Substitutions in a minibinder against Prp

The target is the ribosomal processing cysteine protease Prp.

Target sequence: MIAISVRKDGITVSGHAGYAPAGQDIVCAGVSALTQTLIKSIEDLTSDKIKYKISPGGVDIEYRNLSEKAKTLVDSFFVGILMIADEFPDYVRVM

Starting binder sequence: MSEELMDIMVSVFARRVERGLITPRTIKKVMSNFSNMSEEDLDEFLRRAAEETGNEEFLELARQ

Predicted complex (target, then binder):
Amino acid sequence: MIAISVRKDGITVSGHAGYAPAGQDIVCAGVSALTQTLIKSIEDLTSDKIKYKISPGGVDIEYRNLSEKAKTLVDSFFVGILMIADEFPDYVRVM
Amino acid sequence: MSEELMDIMVSVFARRVERGLITPRTIKKVMSNFSNMSEEDLDEFLRRAAEETGNEEFLELARQ
Repeated sequence: MIAISVRKDGITVSGHAGYAPAGQDIVCAGVSALTQTLIKSIEDLTSDKIKYKISPGGVDIEYRNLSEKAKTLVDSFFVGILMIADEFPDYVRVM
Repeated sequence: MSEELMDIMVSVFARRVERGLITPRTIKKVMSNFSNMSEEDLDEFLRRAAEETGNEEFLELARQ
């Protein structure tokens, strides 16, 4: 199962969906795409500075006092995660 | 917010409360991190979640 925590000061994405074998897991691929898009979008589309760490165990993103643009991007990420969690309820949870 | 997104949020969180995976208080905190969610939208979400789950804690939180 993938766990996503969206907090005022950051985002944590951890675990694996276990929907399919590695390399074929569309749930993991979808969450990964949303997470990577969020990071790149904040970096390329806003002036905000964020810290992040990507590891085999997941992704940690840290920030403070996000601009309105960056807040909108975080909201968009949250919408995408909720849509995946609704379709794959046993593989993704929001906490 | 759109009715469709509201329905998705209620579905996602009601299911997890019924399974004992998350508490209504934690859900309110998580939903409050939605930058473009108004207090009216948050209250509506909490009321619908209460109706869906039968969990009155959501109603208590809606008045805070």

All structures and outcomes here are computed rather than measured, and real binding may differ.

The first trial changes binder Ile8 to Val, and the predicted effect is detrimental. Ile8, in helix 1, rests against target Leu82 and Asp86, whereas the variant has no reliable placement. Valine is one carbon smaller, so it probably fills this spot less well.

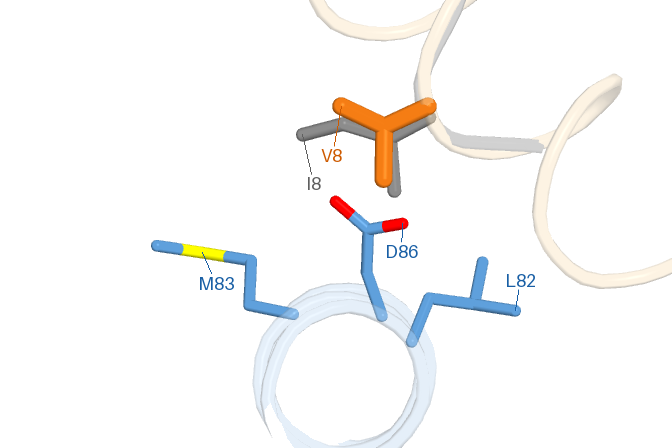
Ile8 to Val overlaid on the parent's pose, with the old side chain gray, the new one orange, and target Leu82, Met83 and Asp86 blue. These views use one predicted model apiece and draw its polar contacts as dashes; some don't hold up in repeat predictions, and the text doesn't count them.

The binder is next altered by Ser35 to Phe and Asn36 to Ser, and its modelled grip loosens. Both original loop residues hydrogen-bond to target Asp75, and Ser35 also meets target Lys71. The variant's position is uncertain, and either substitution could disturb this polar arrangement.

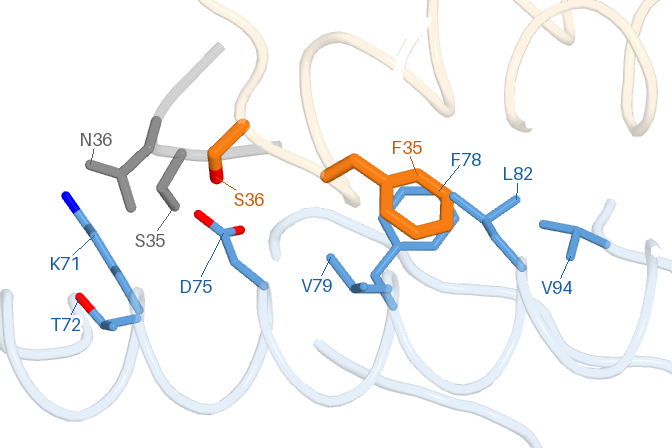
Ser35 to Phe and Asn36 to Ser on the parent's pose, near target Lys71 and Asp75.

Relative to the parent, Arg16 to Ala weakens the predicted association. The arginine reaches from helix 1 to hydrogen-bond with the target backbone at Pro89 and Val92. A methyl group cannot do that, which may be why the variant finds no definite position.

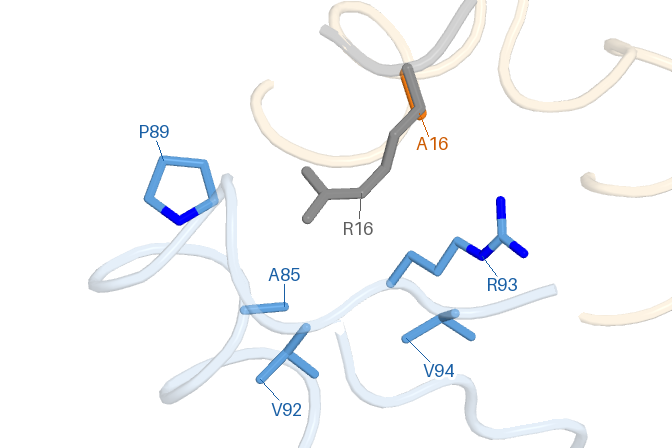
Arg16 to Ala on the parent's pose, beside target Pro89, Val92 and Arg93.

Changing Val30 to Tyr and Phe34 to Val is expected to leave the binder holding less tightly. Val30, in helix 2, contacts target Phe78 and Met95, while Phe34, in the following loop, covers target Asp75, Phe78 and Val79. The new contacts are uncertain, but redistributing bulk may spoil the fit to this largely hydrophobic patch.

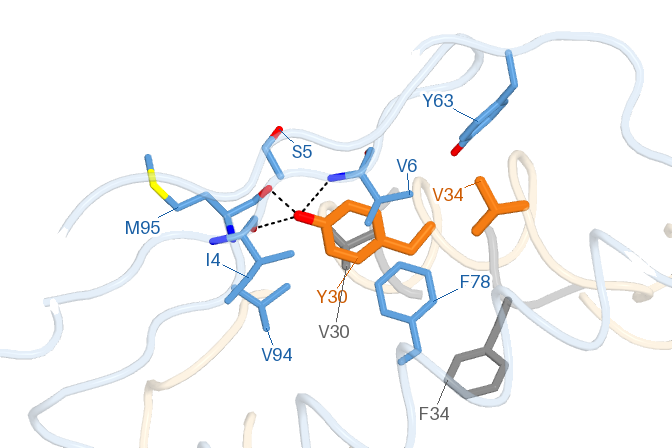
Val30 to Tyr and Phe34 to Val, with target Val6, Phe78 and Met95.

Setting Arg15 to Lys plus Ile22 to Leu against the parent, the predicted advantage goes to the parent. Arg15 in helix 1 leans on target Pro89, and loop residue Ile22 only grazes target Val94 and Met95. These modest contacts do not explain why such conservative substitutions leave the pose unresolved.

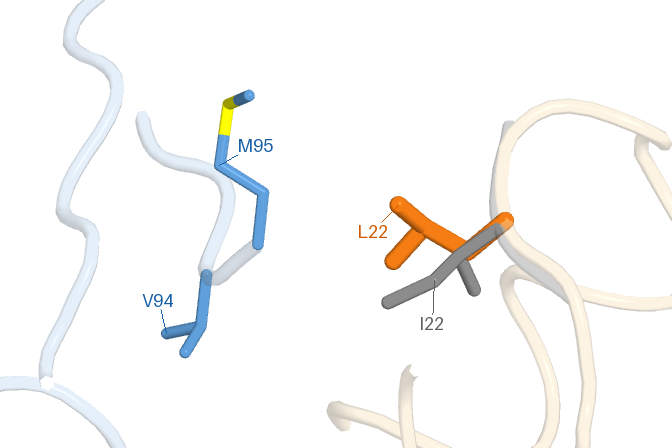
Ile22 to Leu on the parent's pose, near target Val94 and Met95.

In this model, Asn33 to Leu appears to make binding worse. Asn33, in helix 2, hydrogen-bonds to the backbone of target Val6 and lies against target Arg7. The variant cannot be placed reliably, plausibly because leucine has similar size but no amide for that bond.

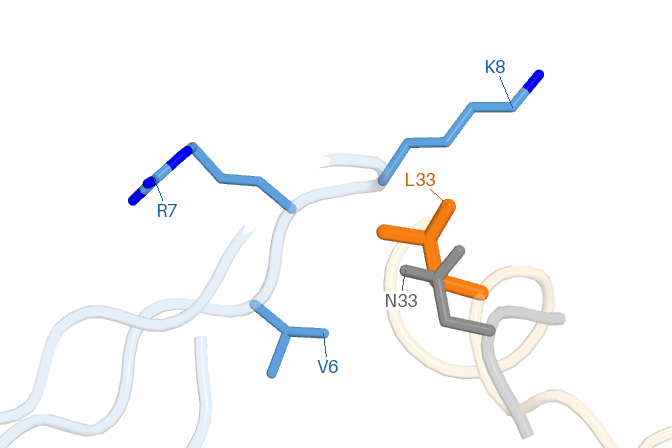
Asn33 to Leu, with target Val6, Arg7 and Lys8.

For Phe34 to Arg with Asn36 to His, the computed verdict is unfavorable. The pair replaces the ring lying on target Phe78 and Val79 with a charged group, and changes a hydrogen-bond partner of target Asp75. No convincing pose emerges, and lost hydrophobic contact is one possible cause.

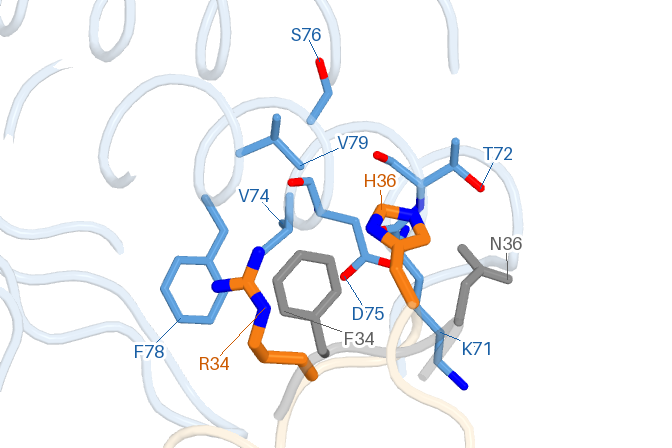
Phe34 to Arg and Asn36 to His on the parent's pose, near target Asp75, Phe78 and Val79.

Altering Val12 to Ile loosens the predicted grip. Val12 sits in helix 1 against target Ala85 and Asp86. The variant's placement is doubtful, and I suspect there is little room here for an extra carbon.

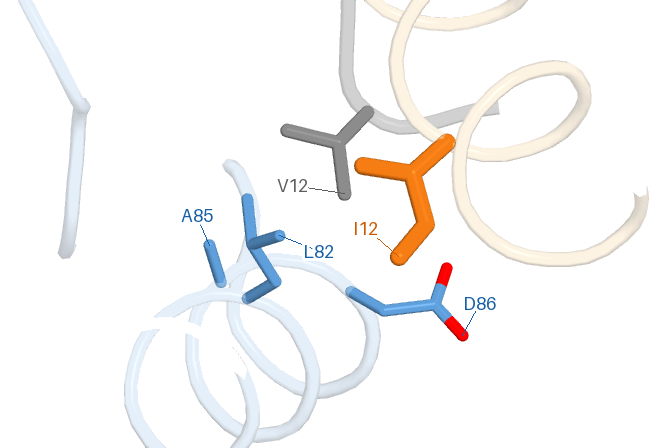
Val12 to Ile, with target Leu82, Ala85 and Asp86.

Compared with the parent, Arg16 to Asp, Asn33 to Gln and Glu56 to Asp together weaken the modelled association. Arg16 and Asn33 both hydrogen-bond to the target backbone, while Glu56 in helix 4 has no lasting contact. The new pose is unclear, but aspartate cannot replace arginine as a donor, and glutamine may carry its amide too far out.

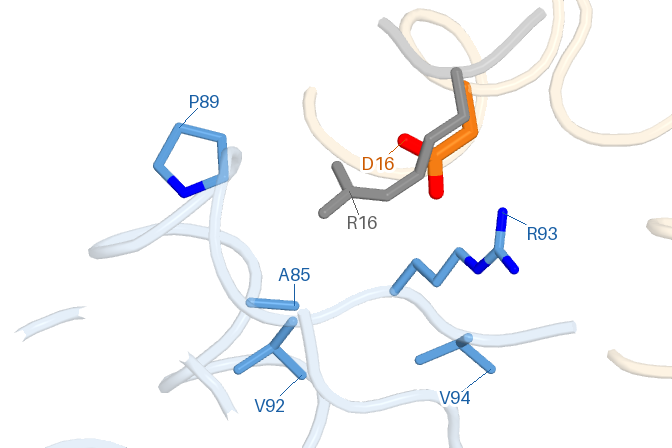
Arg16 to Asp on the parent's pose, beside target Pro89 and Val92.

With Arg16 to Glu and Asn33 to Phe, the binder is expected to hold less tightly. Neither new side chain can donate the original hydrogen bonds to target Pro89, Val92 or Val6. That could explain the unsettled pose, in keeping with the single substitutions at these positions.

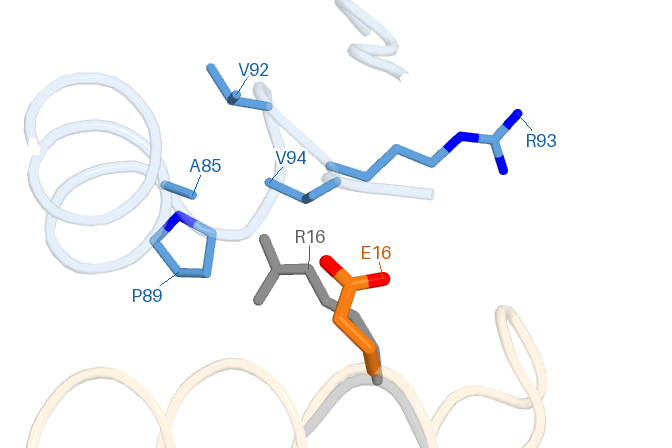
Arg16 to Glu on the parent's pose, beside target Pro89, Val92 and Arg93.

Between the parent and a variant carrying Arg19 to Val, Val30 to Ile and Phe34 to Asn, the prediction favors the parent. There, Arg19 in helix 1 forms a salt bridge with target Asp90, and the other two share target Phe78. The variant, which docks ambiguously, lacks both the charge and the ring, so the cause cannot be isolated.

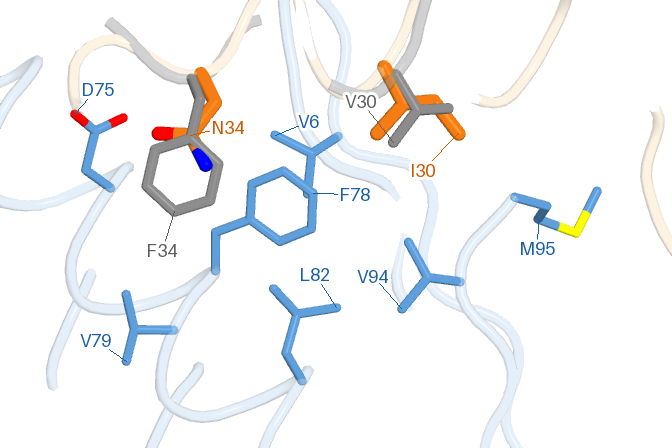
Phe34 to Asn and Val30 to Ile on the parent's pose, near target Phe78 and Met95.

Arg19 to His with Phe34 to Tyr appears, in the model, to make a poorer binder. Histidine is short and mostly neutral, an unlikely partner for target Asp90, and tyrosine adds a hydroxyl to the ring beside target Phe78. Without a dependable pose, either remains a possible cause.

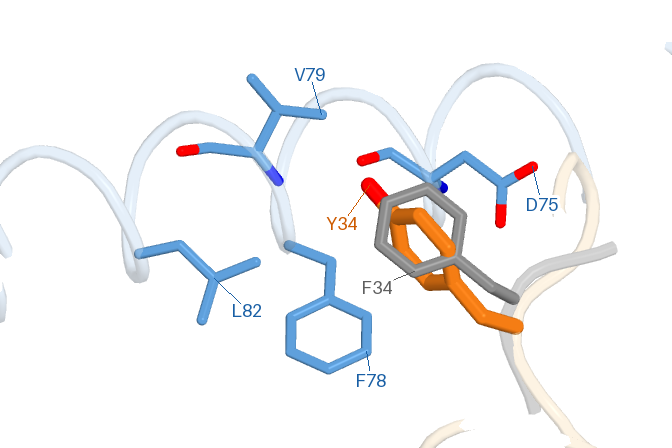
Phe34 to Tyr on the parent's pose, near target Asp75, Phe78 and Val79.

The next trial combines Leu21 to Glu, Lys29 to Glu and Asn36 to Phe; the predicted benefit is large, and this becomes the parent. Position 36 trades its hydrogen bonds to target Asp75 for packing against that residue. Positions 21, in a loop, and 29, in helix 2, have no persistent target contact before or after.

Elsewhere, binder Arg16 moves its hydrogen bonding from the backbone of target Pro89 and Val92 to that of Val94, approaching the like-charged target Arg93. Binder Asn33 gains packing against target Val6, while binder Leu5 eases off target Val79. The new ring may bury more surface, and the glutamates may help electrostatically, but the credit belongs to the set.

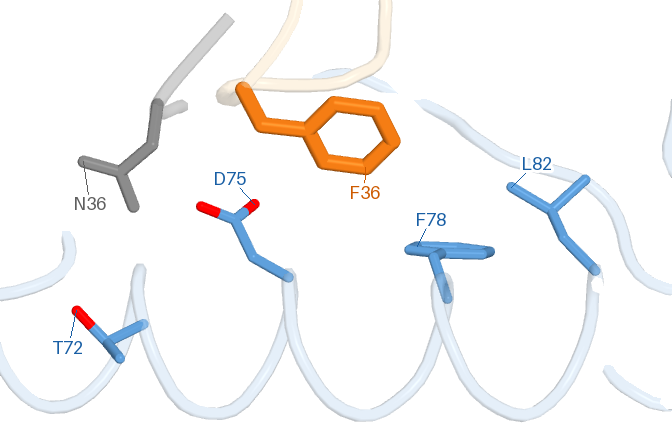
Asn36 to Phe, with target Thr72, Asp75, Phe78 and Leu82.

This parent is altered by Val12 to Arg and Arg19 to Ala, and its computed grip loosens greatly. A long, charged side chain replaces the valine against target Ala85 and Asp86, and alanine cannot bridge to target Asp90. No clear pose remains; crowding would fit the earlier isoleucine result, though the missing bridge may also matter.

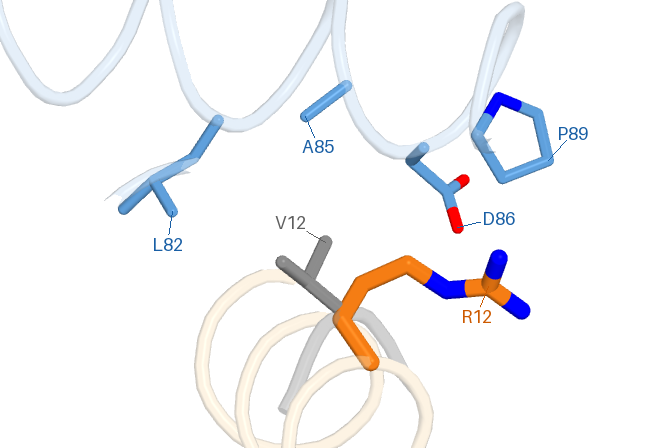
Val12 to Arg, with target Ala85, Asp86 and Pro89.

Relative to the parent, Leu5 to Ala, Ile8 to Glu and Phe34 to Tyr sharply weaken the predicted association. Leu5 in helix 1 only brushes target Val79 and Leu82, and the parent's Phe34 now lies against target Val6 and Phe78. The variant's contacts are uncertain. Glutamate seems ill suited to Ile8's place beside target Leu82 and the acidic Asp86, but all three could contribute.

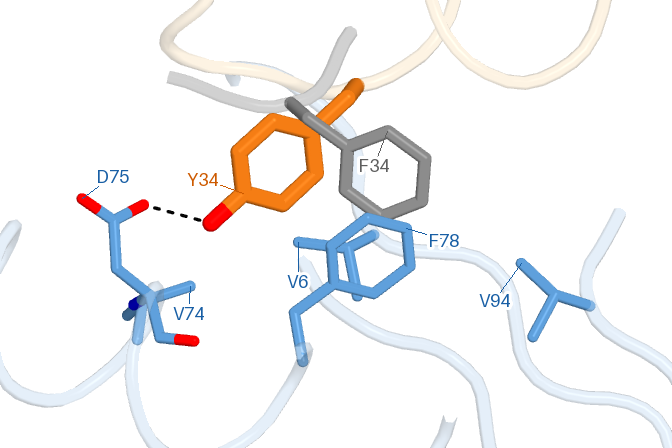
Phe34 to Tyr, with target Val6, Phe78 and Val94.

Glu3 to Lys with Glu4 to Arg is expected to make the binder hold more tightly, and both are carried forward. Neither helix 1 glutamate has a steady target contact, nor does Lys3. Arg4 just reaches target Val79 and Met83, and binder Leu5 settles back against Val79. The charge reversal may suit a target helix bearing Asp75 and Asp86, although no new salt bridge appears.

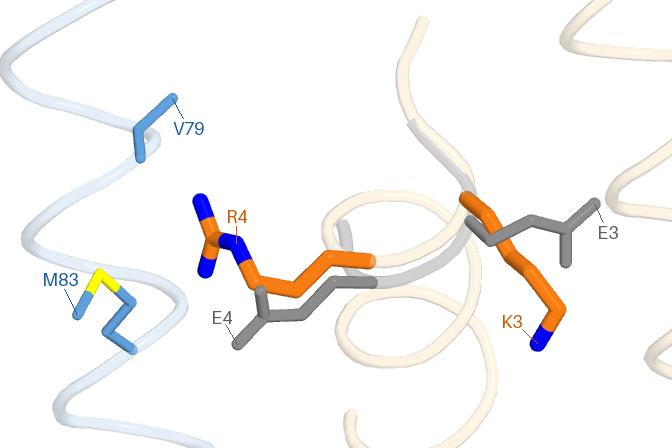
Glu3 to Lys and Glu4 to Arg, with target Val79 and Met83.

Comparing Ser35 to Gln with the parent gives the parent a large predicted advantage. Serine hydrogen-bonds to target Asp75, whereas glutamine lies against target Lys71 instead. Binder Phe36 gains a backbone hydrogen bond to Asp75, but binder Ser32 loses one to target Lys8. A small polar residue seems to seat this loop best, consistent with the earlier phenylalanine variant at 35.

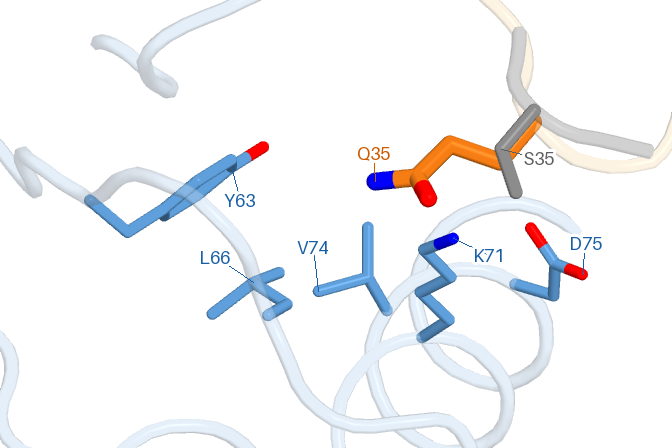
Ser35 to Gln, with target Lys71, Val74 and Asp75.

In this model, Met9 to Leu appears to leave binding about the same, and the parent is kept. Either helix 1 side chain contacts target Leu82, although binder Phe13 loses its own contact there. The position apparently tolerates another hydrophobic residue of similar size.

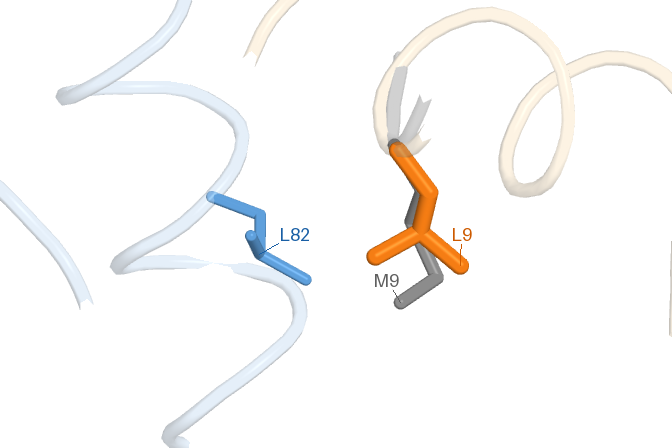
Met9 to Leu, with target Leu82.

For Ile22 to Ser, the predicted effect is beneficial, and the substitution is kept. Neither residue holds a target contact from this loop position. Binder Phe34 gains contact with target Val94, while binder Leu5 and Arg15 lose theirs with target Val79 and Pro89, respectively. The effect may be indirect, as the local contacts do not explain it.

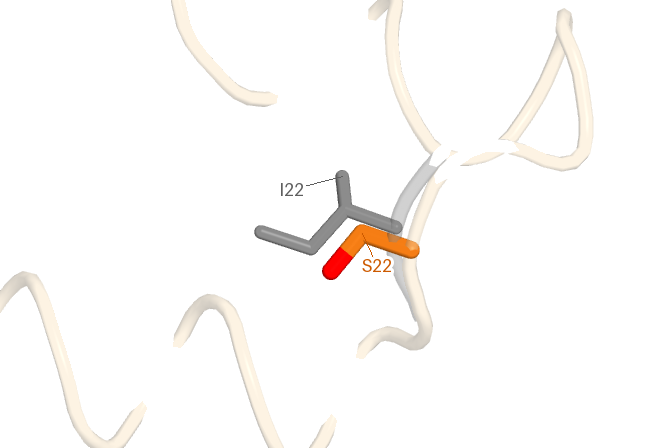
Ile22 to Ser, with no target residue close enough to draw.

The best design, predicted to bind far better than the start, carries Glu3 to Lys, Glu4 to Arg, Leu21 to Glu, Ile22 to Ser, Lys29 to Glu and Asn36 to Phe. Its interface is confidently modelled, and binder Glu21 now forms a salt bridge with target Arg93.

Final binder sequence: MSKRLMDIMVSVFARRVERGESTPRTIKEVMSNFSFMSEEDLDEFLRRAAEETGNEEFLELARQ

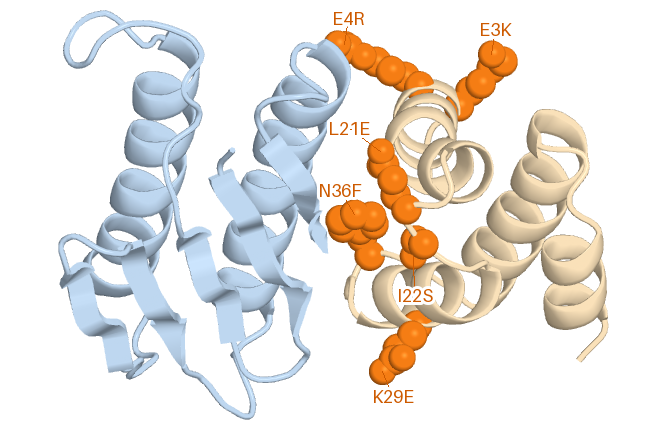
The whole final complex, with the target pale blue, the binder pale orange and side chains that differ from the start as orange spheres.

The predictions favor a hydrophobic center on the binder. Ile8, Met9 and Phe13 gather around target Leu82, a compact Val12 meets target Ala85, Val30 meets target Met95, and Phe34 lies among target Val6, Phe78, Leu82 and Val94. Around these they favor well-placed polar groups: Arg16 and Asn33 bonding to the target backbone, and Ser11, Arg19 and Ser35 pairing with target Asp86, Asp90 and Asp75, respectively. Ser11 and Phe13 are untested, so their roles rest on contacts alone.

The predicted gains lie outside that center, with phenylalanine at 36 together with glutamates at 21 and 29, a basic pair at 3 and 4, and serine at 22. The predictions argue against shrinking Ile8, enlarging Val12 or Ser35, or removing the hydrogen-bond donors at 16 and 33. Every variant replacing Arg19, Val30 or Phe34 also fares worse, though always alongside other substitutions, so the case for keeping each is less direct.